# Minibinder variants against phosphinothricin N-acetyltransferase

Target, bacterial phosphinothricin N-acetyltransferase: MNIRPFAENDFLAVQNIYQQGIDTGNATFQTKAKSWQQWNSSMLNCCRLIAVEDEKVLGWAGLSAVSSREVYSGVAEVSVYVANQAQGKGLGHALLCALIKESEKNGIWMLQASIFPENISSITLHTRNGFRQVGNREKLGQLHGVWRNVTLMERRSAVVGL

Starting design, a 92-residue helical minibinder: DPELRRLYDEAMDAFYEGASQGLSEEQAHRAHAIMSAALEEGSEGLFRELERLLRKYLAEANPEGFDVEAALRELRRAFRRFRRELRRVRRR

Predicted structure:
């Protein structure tokens, strides 16, 4: 298993894995994986990571801005997705670990994650990687007509923005 | 060049619309390589090869409810817009 930078020809695999997460009903409010233009414009240009095993893309991670305001330029939201067939192999941990390192190299001082409380594995993953639970956002939005709570988690860098 | 970048992204959106319809990773990588080369060179010949290959792959995948020929027409339109702008920029 190897973690490497995203290359454009990875996008179809990225999109497929993204859709697998969407199909669980517990990963995101998205109901359909983003198009190339949507994904490429929403993700920071840095910190786009791929997990690969035997030349097969099995996971991806990236960052998106939480605000257009310059004062929050070092705050980013985490996305980490692992293919269904690769669950339970530590790929999520490897991706998030690498993402944290890349984020600090790129001047990011705060990582945030918005996680459905039902997604126990994601909450566990983030907790193990130094995120703390900030709070529960009650019925923040609808997914398929059902109001969903969102657990907000965050990790403050100990080396950027001191 | 902002206009060229925008037209590139539009072409890639059209490409991925078809490529997401059940191609294997190997098929998608091969098709992407040809698409990238066609865009970089502005080559109608490489684009025709891509159309032939995508038509073959999509016929094999047989995606339900997906209009292959409409998707290829959209892709061709996007490619030609990009190629026209590419030639304009290179003549400067």

The site on the target is mostly helical. One stretch carries E8, N9, F11, L12, A13, Q15 and N16, another carries W36, Q37 and N40, and loops add S35 and E55.

In the starting binder, helix 1 forms hydrogen bonds from Y8 to target E8, from D9 to target W36, and from D13 to the backbone of target W36 and Q37. Binder M12 and Y16 also rest against target W36. On helix 2, A28, H29 and H32 cover target L12, N9 and E8.

All structures and outcomes here are computed predictions, with no experimental check. Mutations always refer to the binder, and each variant is built from and compared with the working design, the best one so far.

## 1. Y16F, H29K, E85R

Under Y16F, H29K and E85R, the interface is predicted to become much stronger. Losing the hydroxyl at binder position 16 removes a hydrogen bond to the backbone of target E8, but the ring stays against target F11 and W36, a nonpolar patch that may suit phenylalanine better. Binder K29 still touches target N9, though it lacks histidine's bond to that backbone and sits near the like charge of target R4. Binder position 85, on helix 4, makes no lasting contact.

Elsewhere, binder M12 now reaches target E8, and binder E17 bonds to target Q15 and touches S35. The gain cannot be assigned to one mutation, and all three are carried forward.

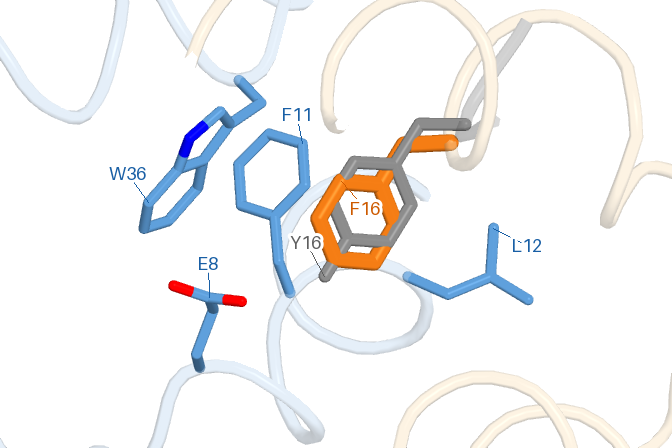
Y16F with target E8, F11, L12 and W36, showing the old side chain in gray, the new one in orange and target residues in blue. Only one of the repeated predictions is pictured each time, with dashes for its possible hydrogen bonds; the text counts only contacts that most of the models share.

## 2. E10K, E17V, S20A

The E10K, E17V, S20A variant is predicted to perform worse than the working design and is dropped. On helix 1, V17 keeps the contact with target S35 but cannot hydrogen-bond to target Q15. Binder positions 10 and 20 only graze target Q37 and L12, before and after. The lost bond may contribute, but its effect is not isolated.

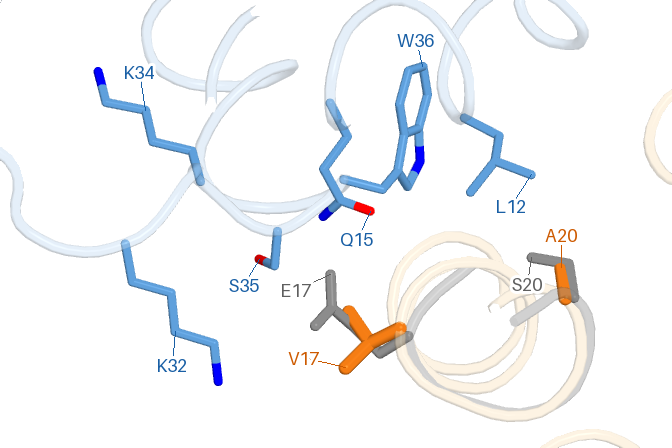
E17V and S20A with nearby target residues, including L12, Q15, S35 and W36.

## 3. D13N, A28M, H32T

With D13N, A28M and H32T, predicted engagement with the target fades sharply. The variant has no reliable placement, so its contacts are unknown. It alters two hydrogen-bonding binder residues: D13, which holds the backbone of target W36 and Q37, and H32, which bonds to target E8. It also adds bulk where binder A28 skims target L12. Any of these could be responsible, and none is kept.

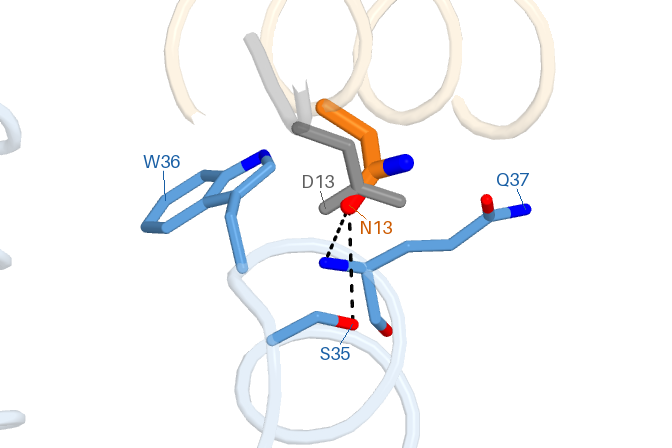
D13N with target S35, W36 and Q37.

## 4. L23E

L23E, placed in the working design, shifts predicted binding very unfavorably and is discarded. This binder loop residue only brushes target L12, and with glutamate no dependable complex emerges. A negative charge may be unwelcome near that nonpolar side chain, but so faint a contact hardly explains the size of the loss.

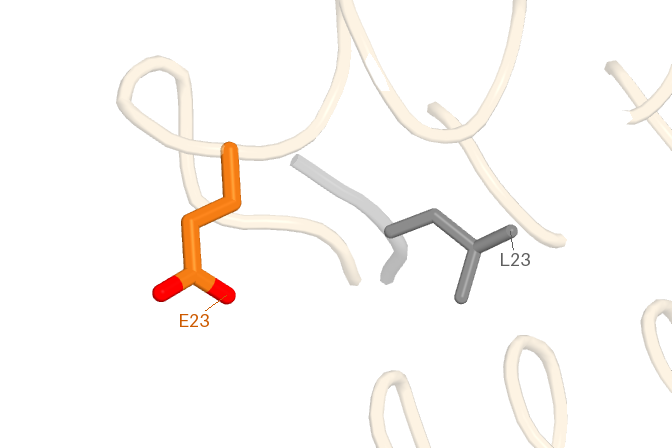
L23E laid onto the earlier design's pose, with no target residue close enough to draw.

## 5. F16H

Under F16H, the modelled interface becomes much weaker, so F16 stays. The binder's phenyl ring lies against target F11 and W36, whereas the histidine variant has no clear binding position. A smaller, more polar ring probably matches this aromatic patch poorly.

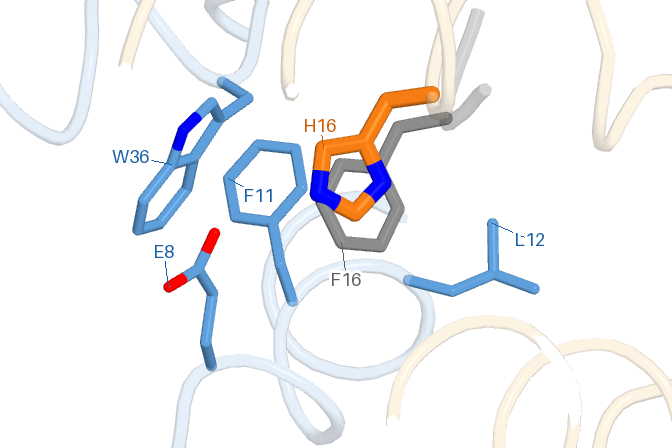
F16H with target E8, F11, L12 and W36.

## 6. F16Y, K29H, L58I

The F16Y, K29H, L58I variant is computed to perform far worse than the working design and is set aside. Binder Y16 regains its bond to the backbone of target E8, and binder H29 touches target N9 without placing a like charge near R4. However, binder M12 loses target E8, and binder E17 loses target Q15 and S35.

Position 58, on helix 3, has no persistent contact, and R85 is still present. This suggests that the gain in variant 1 comes from F16, K29 or both.

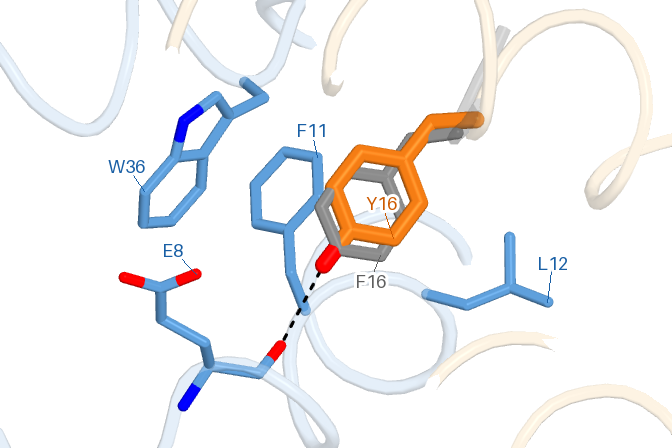
F16Y with target E8, F11, L12 and W36.

## 7. H32L

The H32L variant's engagement is expected to fade sharply, and H32 is retained. Leucine on helix 2 still sits against target E8 and N9 but cannot form histidine's hydrogen bond to E8. Covering this polar surface without bonding to it appears to be costly.

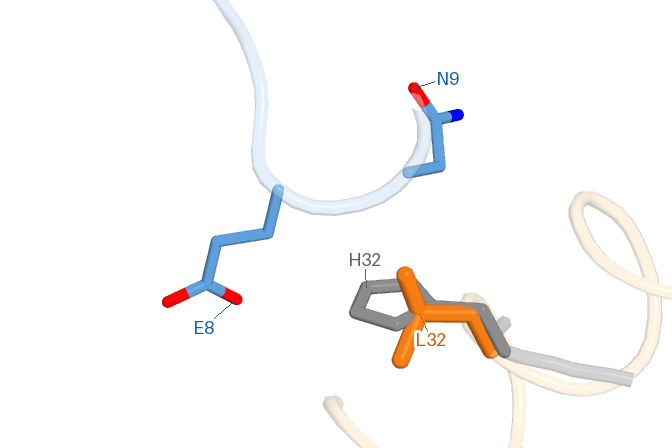
H32L with target E8 and N9.

## 8. Y8R

Y8R shifts predicted binding favorably and joins the working design. On helix 1, tyrosine's hydrogen bond and packing with target E8 give way to a salt bridge from arginine. Pairing opposite charges probably accounts for the gain, which comes even though binder E17 loses its contacts with target Q15 and S35.

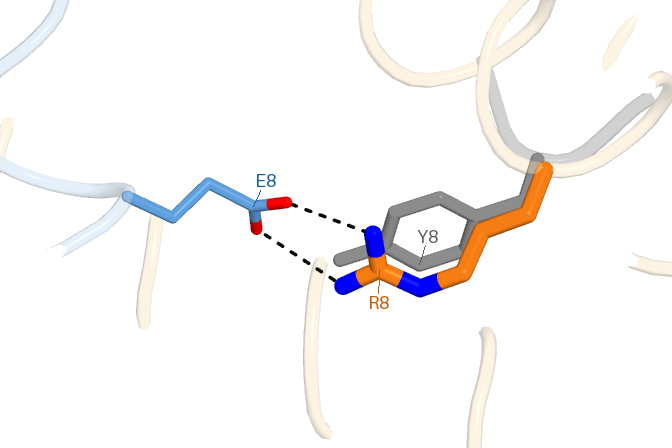
Y8R with target E8.

## 9. M12I, K29H, H32N

Under M12I, K29H and H32N, the interface is predicted to become much weaker, and none is adopted. The original binder residues touch target E8, N9 and W36 between them, while the variant cannot be placed with certainty. Branched isoleucine may lack methionine's reach, and asparagine may miss the bond to target E8, but the effects cannot be separated.

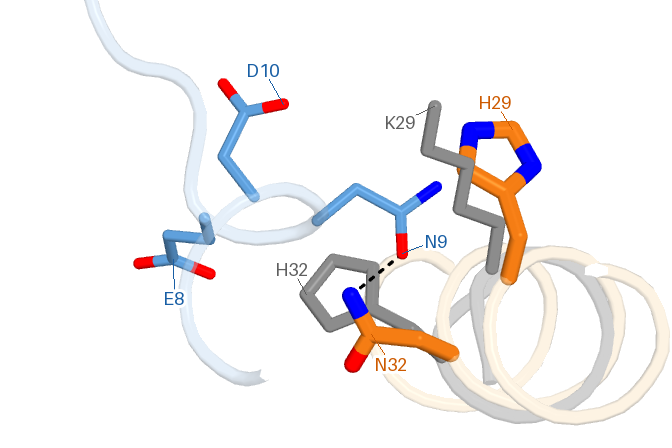
K29H and H32N with target E8, N9 and D10.

## 10. D9M, E10T, M12F

The D9M, E10T, M12F variant performs far worse than the working design in the prediction and is dropped. No trustworthy pose results. Methionine cannot reproduce the hydrogen bonds from binder D9 to target W36 and N40, and a rigid ring may fit poorly where binder M12 meets target E8 and W36. Binder E10 only skirts target Q37, making it a less likely cause.

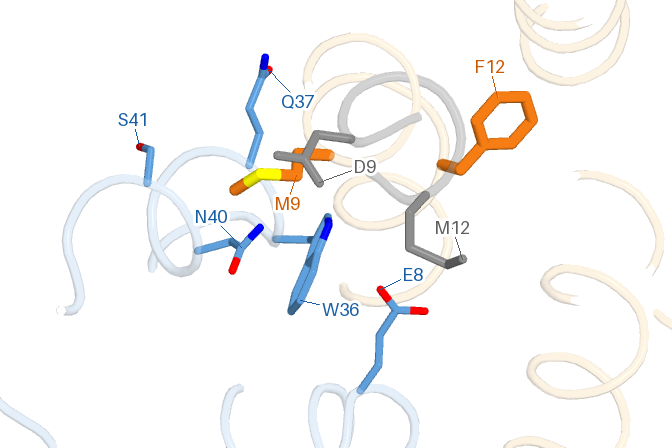
D9M and M12F laid onto the earlier design's pose, with target E8, W36, Q37, N40 and S41.

## 11. M12H

The M12H variant's predicted engagement falls steeply, so M12 remains. Methionine spans target E8 and W36, and with histidine the binder's position becomes uncertain. A flexible, nonpolar chain seems to suit the target's tryptophan better than a polar ring does.

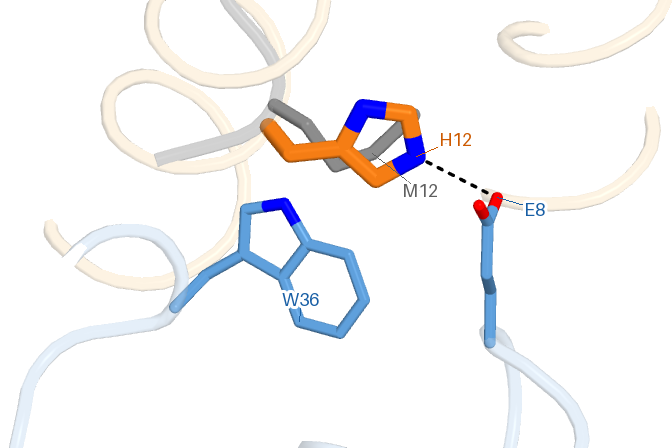
M12H with target E8 and W36.

## 12. F16V

F16V shifts modelled binding very unfavorably and is rejected. Binder F16 touches target E8, F11 and W36 at this stage, whereas the valine variant finds no convincing placement. Valine is nonpolar but probably too short to fill the ring's space.

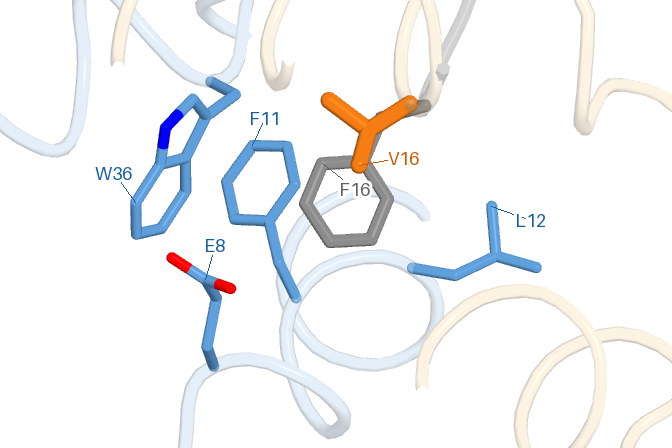
F16V laid onto the earlier design's pose, with target E8, F11, L12 and W36.

## 13. L23A

Under L23A, the interface is predicted to become stronger, and the mutation is carried forward. Alanine, like leucine, makes only glancing contact with target L12, so the contacts do not explain the gain. Taken with L23E, it suggests that this binder loop position prefers a small, uncharged residue.

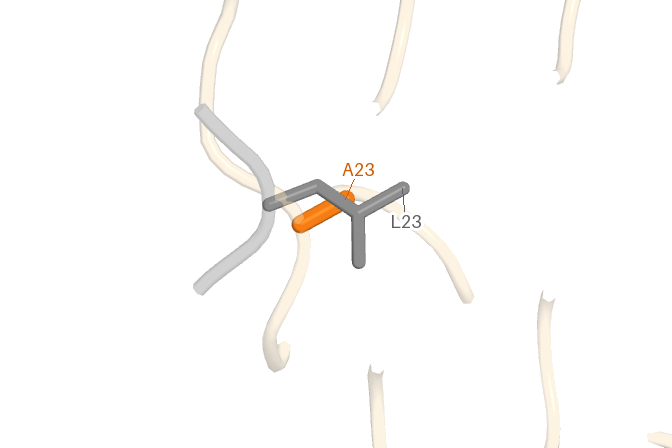
L23A, with no target residue close enough to draw.

## 14. E49R

The E49R variant is predicted to perform about on par with the working design and is not kept. Neither side chain at this helix 3 position makes lasting contact with the target, which is probably why reversing the charge matters little.

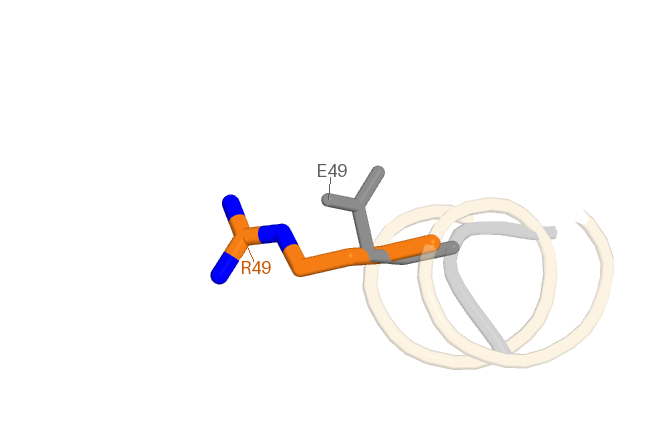
E49R, with no target residue close enough to draw.

## 15. M12R

The M12R variant's computed engagement fades sharply, and methionine stays. Binder R12 still lies against target E8 and W36 and adds a salt bridge to E8. Meanwhile binder R8 loses its own bridge to that glutamate, binder D13 stops packing against target W36, and binder E25 leaves target A13. The two arginines may compete for one partner, so the new bridge merely replaces an existing one.

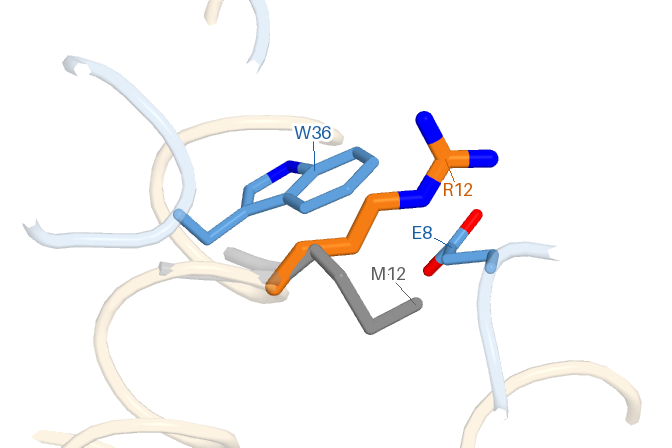
M12R with target E8 and W36.

## 16. E10V

E10V leaves predicted binding about where it was and is not adopted. Both side chains at this helix 1 position scarcely reach target Q37, so the charge appears to add little.

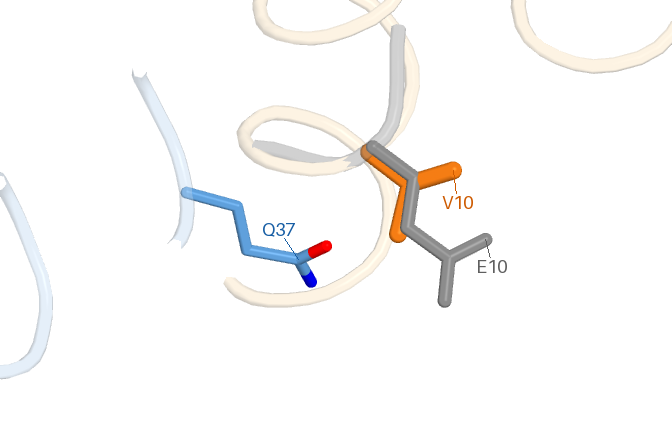
E10V with target Q37.

## 17. D13V

Under D13V, the interface is expected to become much weaker, so D13 is retained. The binder's aspartate hydrogen-bonds to target S35 and to the backbone of W36 and Q37. Valine still touches the latter two but forms none of these bonds, and binder D9 also loses its bond to target N40. The carboxylate probably caps the start of the target helix, where backbone NH groups need acceptors.

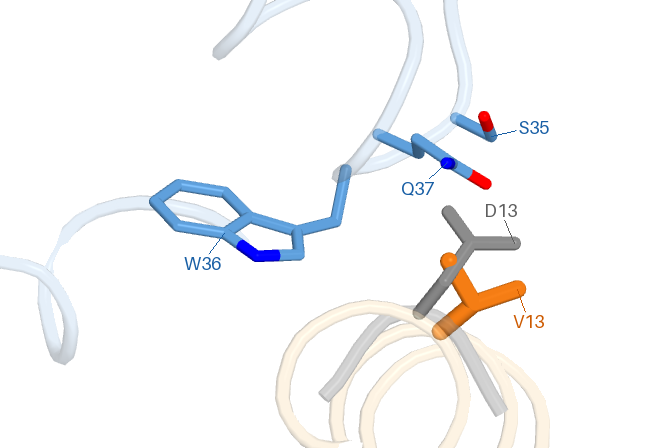
D13V with target S35, W36 and Q37.

## 18. E25I

The E25I variant is predicted to perform better than the working design and is kept. On helix 2, glutamate touches only target A13, while isoleucine covers both L12 and A13. A nonpolar side chain plausibly buries this hydrophobic pair more effectively.

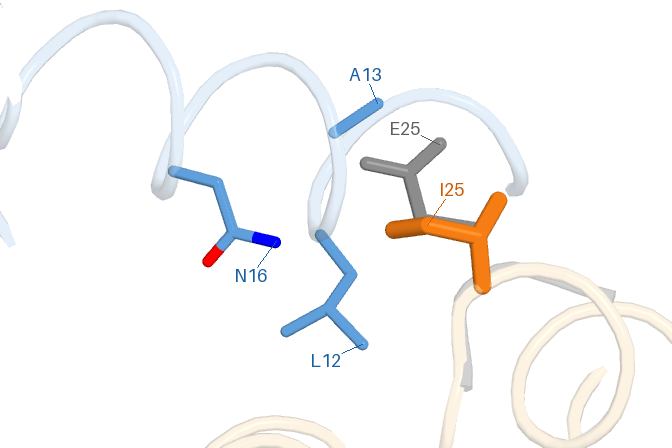
E25I with target L12, A13 and N16.

## The resulting design

The best design overall carries Y8R, Y16F, L23A, E25I, H29K and E85R. It is predicted to bind far better than the start, and its interface is modelled with confidence.

Final sequence: DPELRRLRDEAMDAFFEGASQGASIEQAKRAHAIMSAALEEGSEGLFRELERLLRKYLAEANPEGFDVEAALRELRRAFRRFRRRLRRVRRR

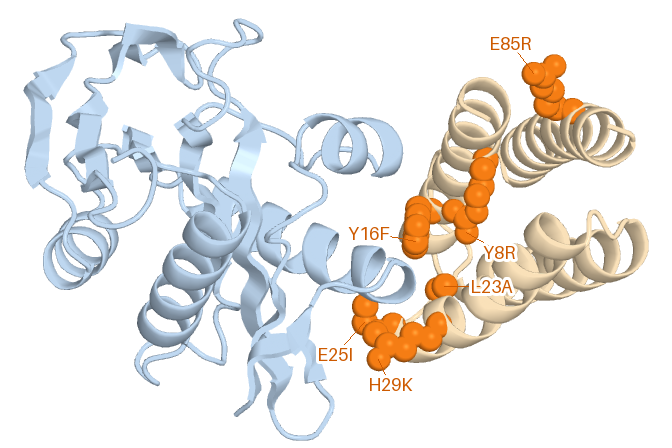
The whole final complex, with the target in pale blue, the binder in pale orange and side chains that differ from the start as orange spheres.

## What this target wants from a binder

The predictions favor a nonpolar center on binder helix 1, with phenylalanine at 16 against target F11 and W36, and methionine at 12 against target E8 and W36. Around it they favor matched polar partners: arginine at 8 and histidine at 32 for target E8, and aspartate at 13 for target S35 and the backbone of W36 and Q37. Binder D9, bonded to target W36 and N40, and binder K29, against target N9, also belong to this interface, though neither is tested alone. Near target L12, the predictions favor isoleucine at binder position 25 and alanine at 23.

They disfavor polar or small replacements in the nonpolar center, nonpolar replacements at binder positions 13 and 32, a second arginine crowding target E8, and glutamate at binder position 23.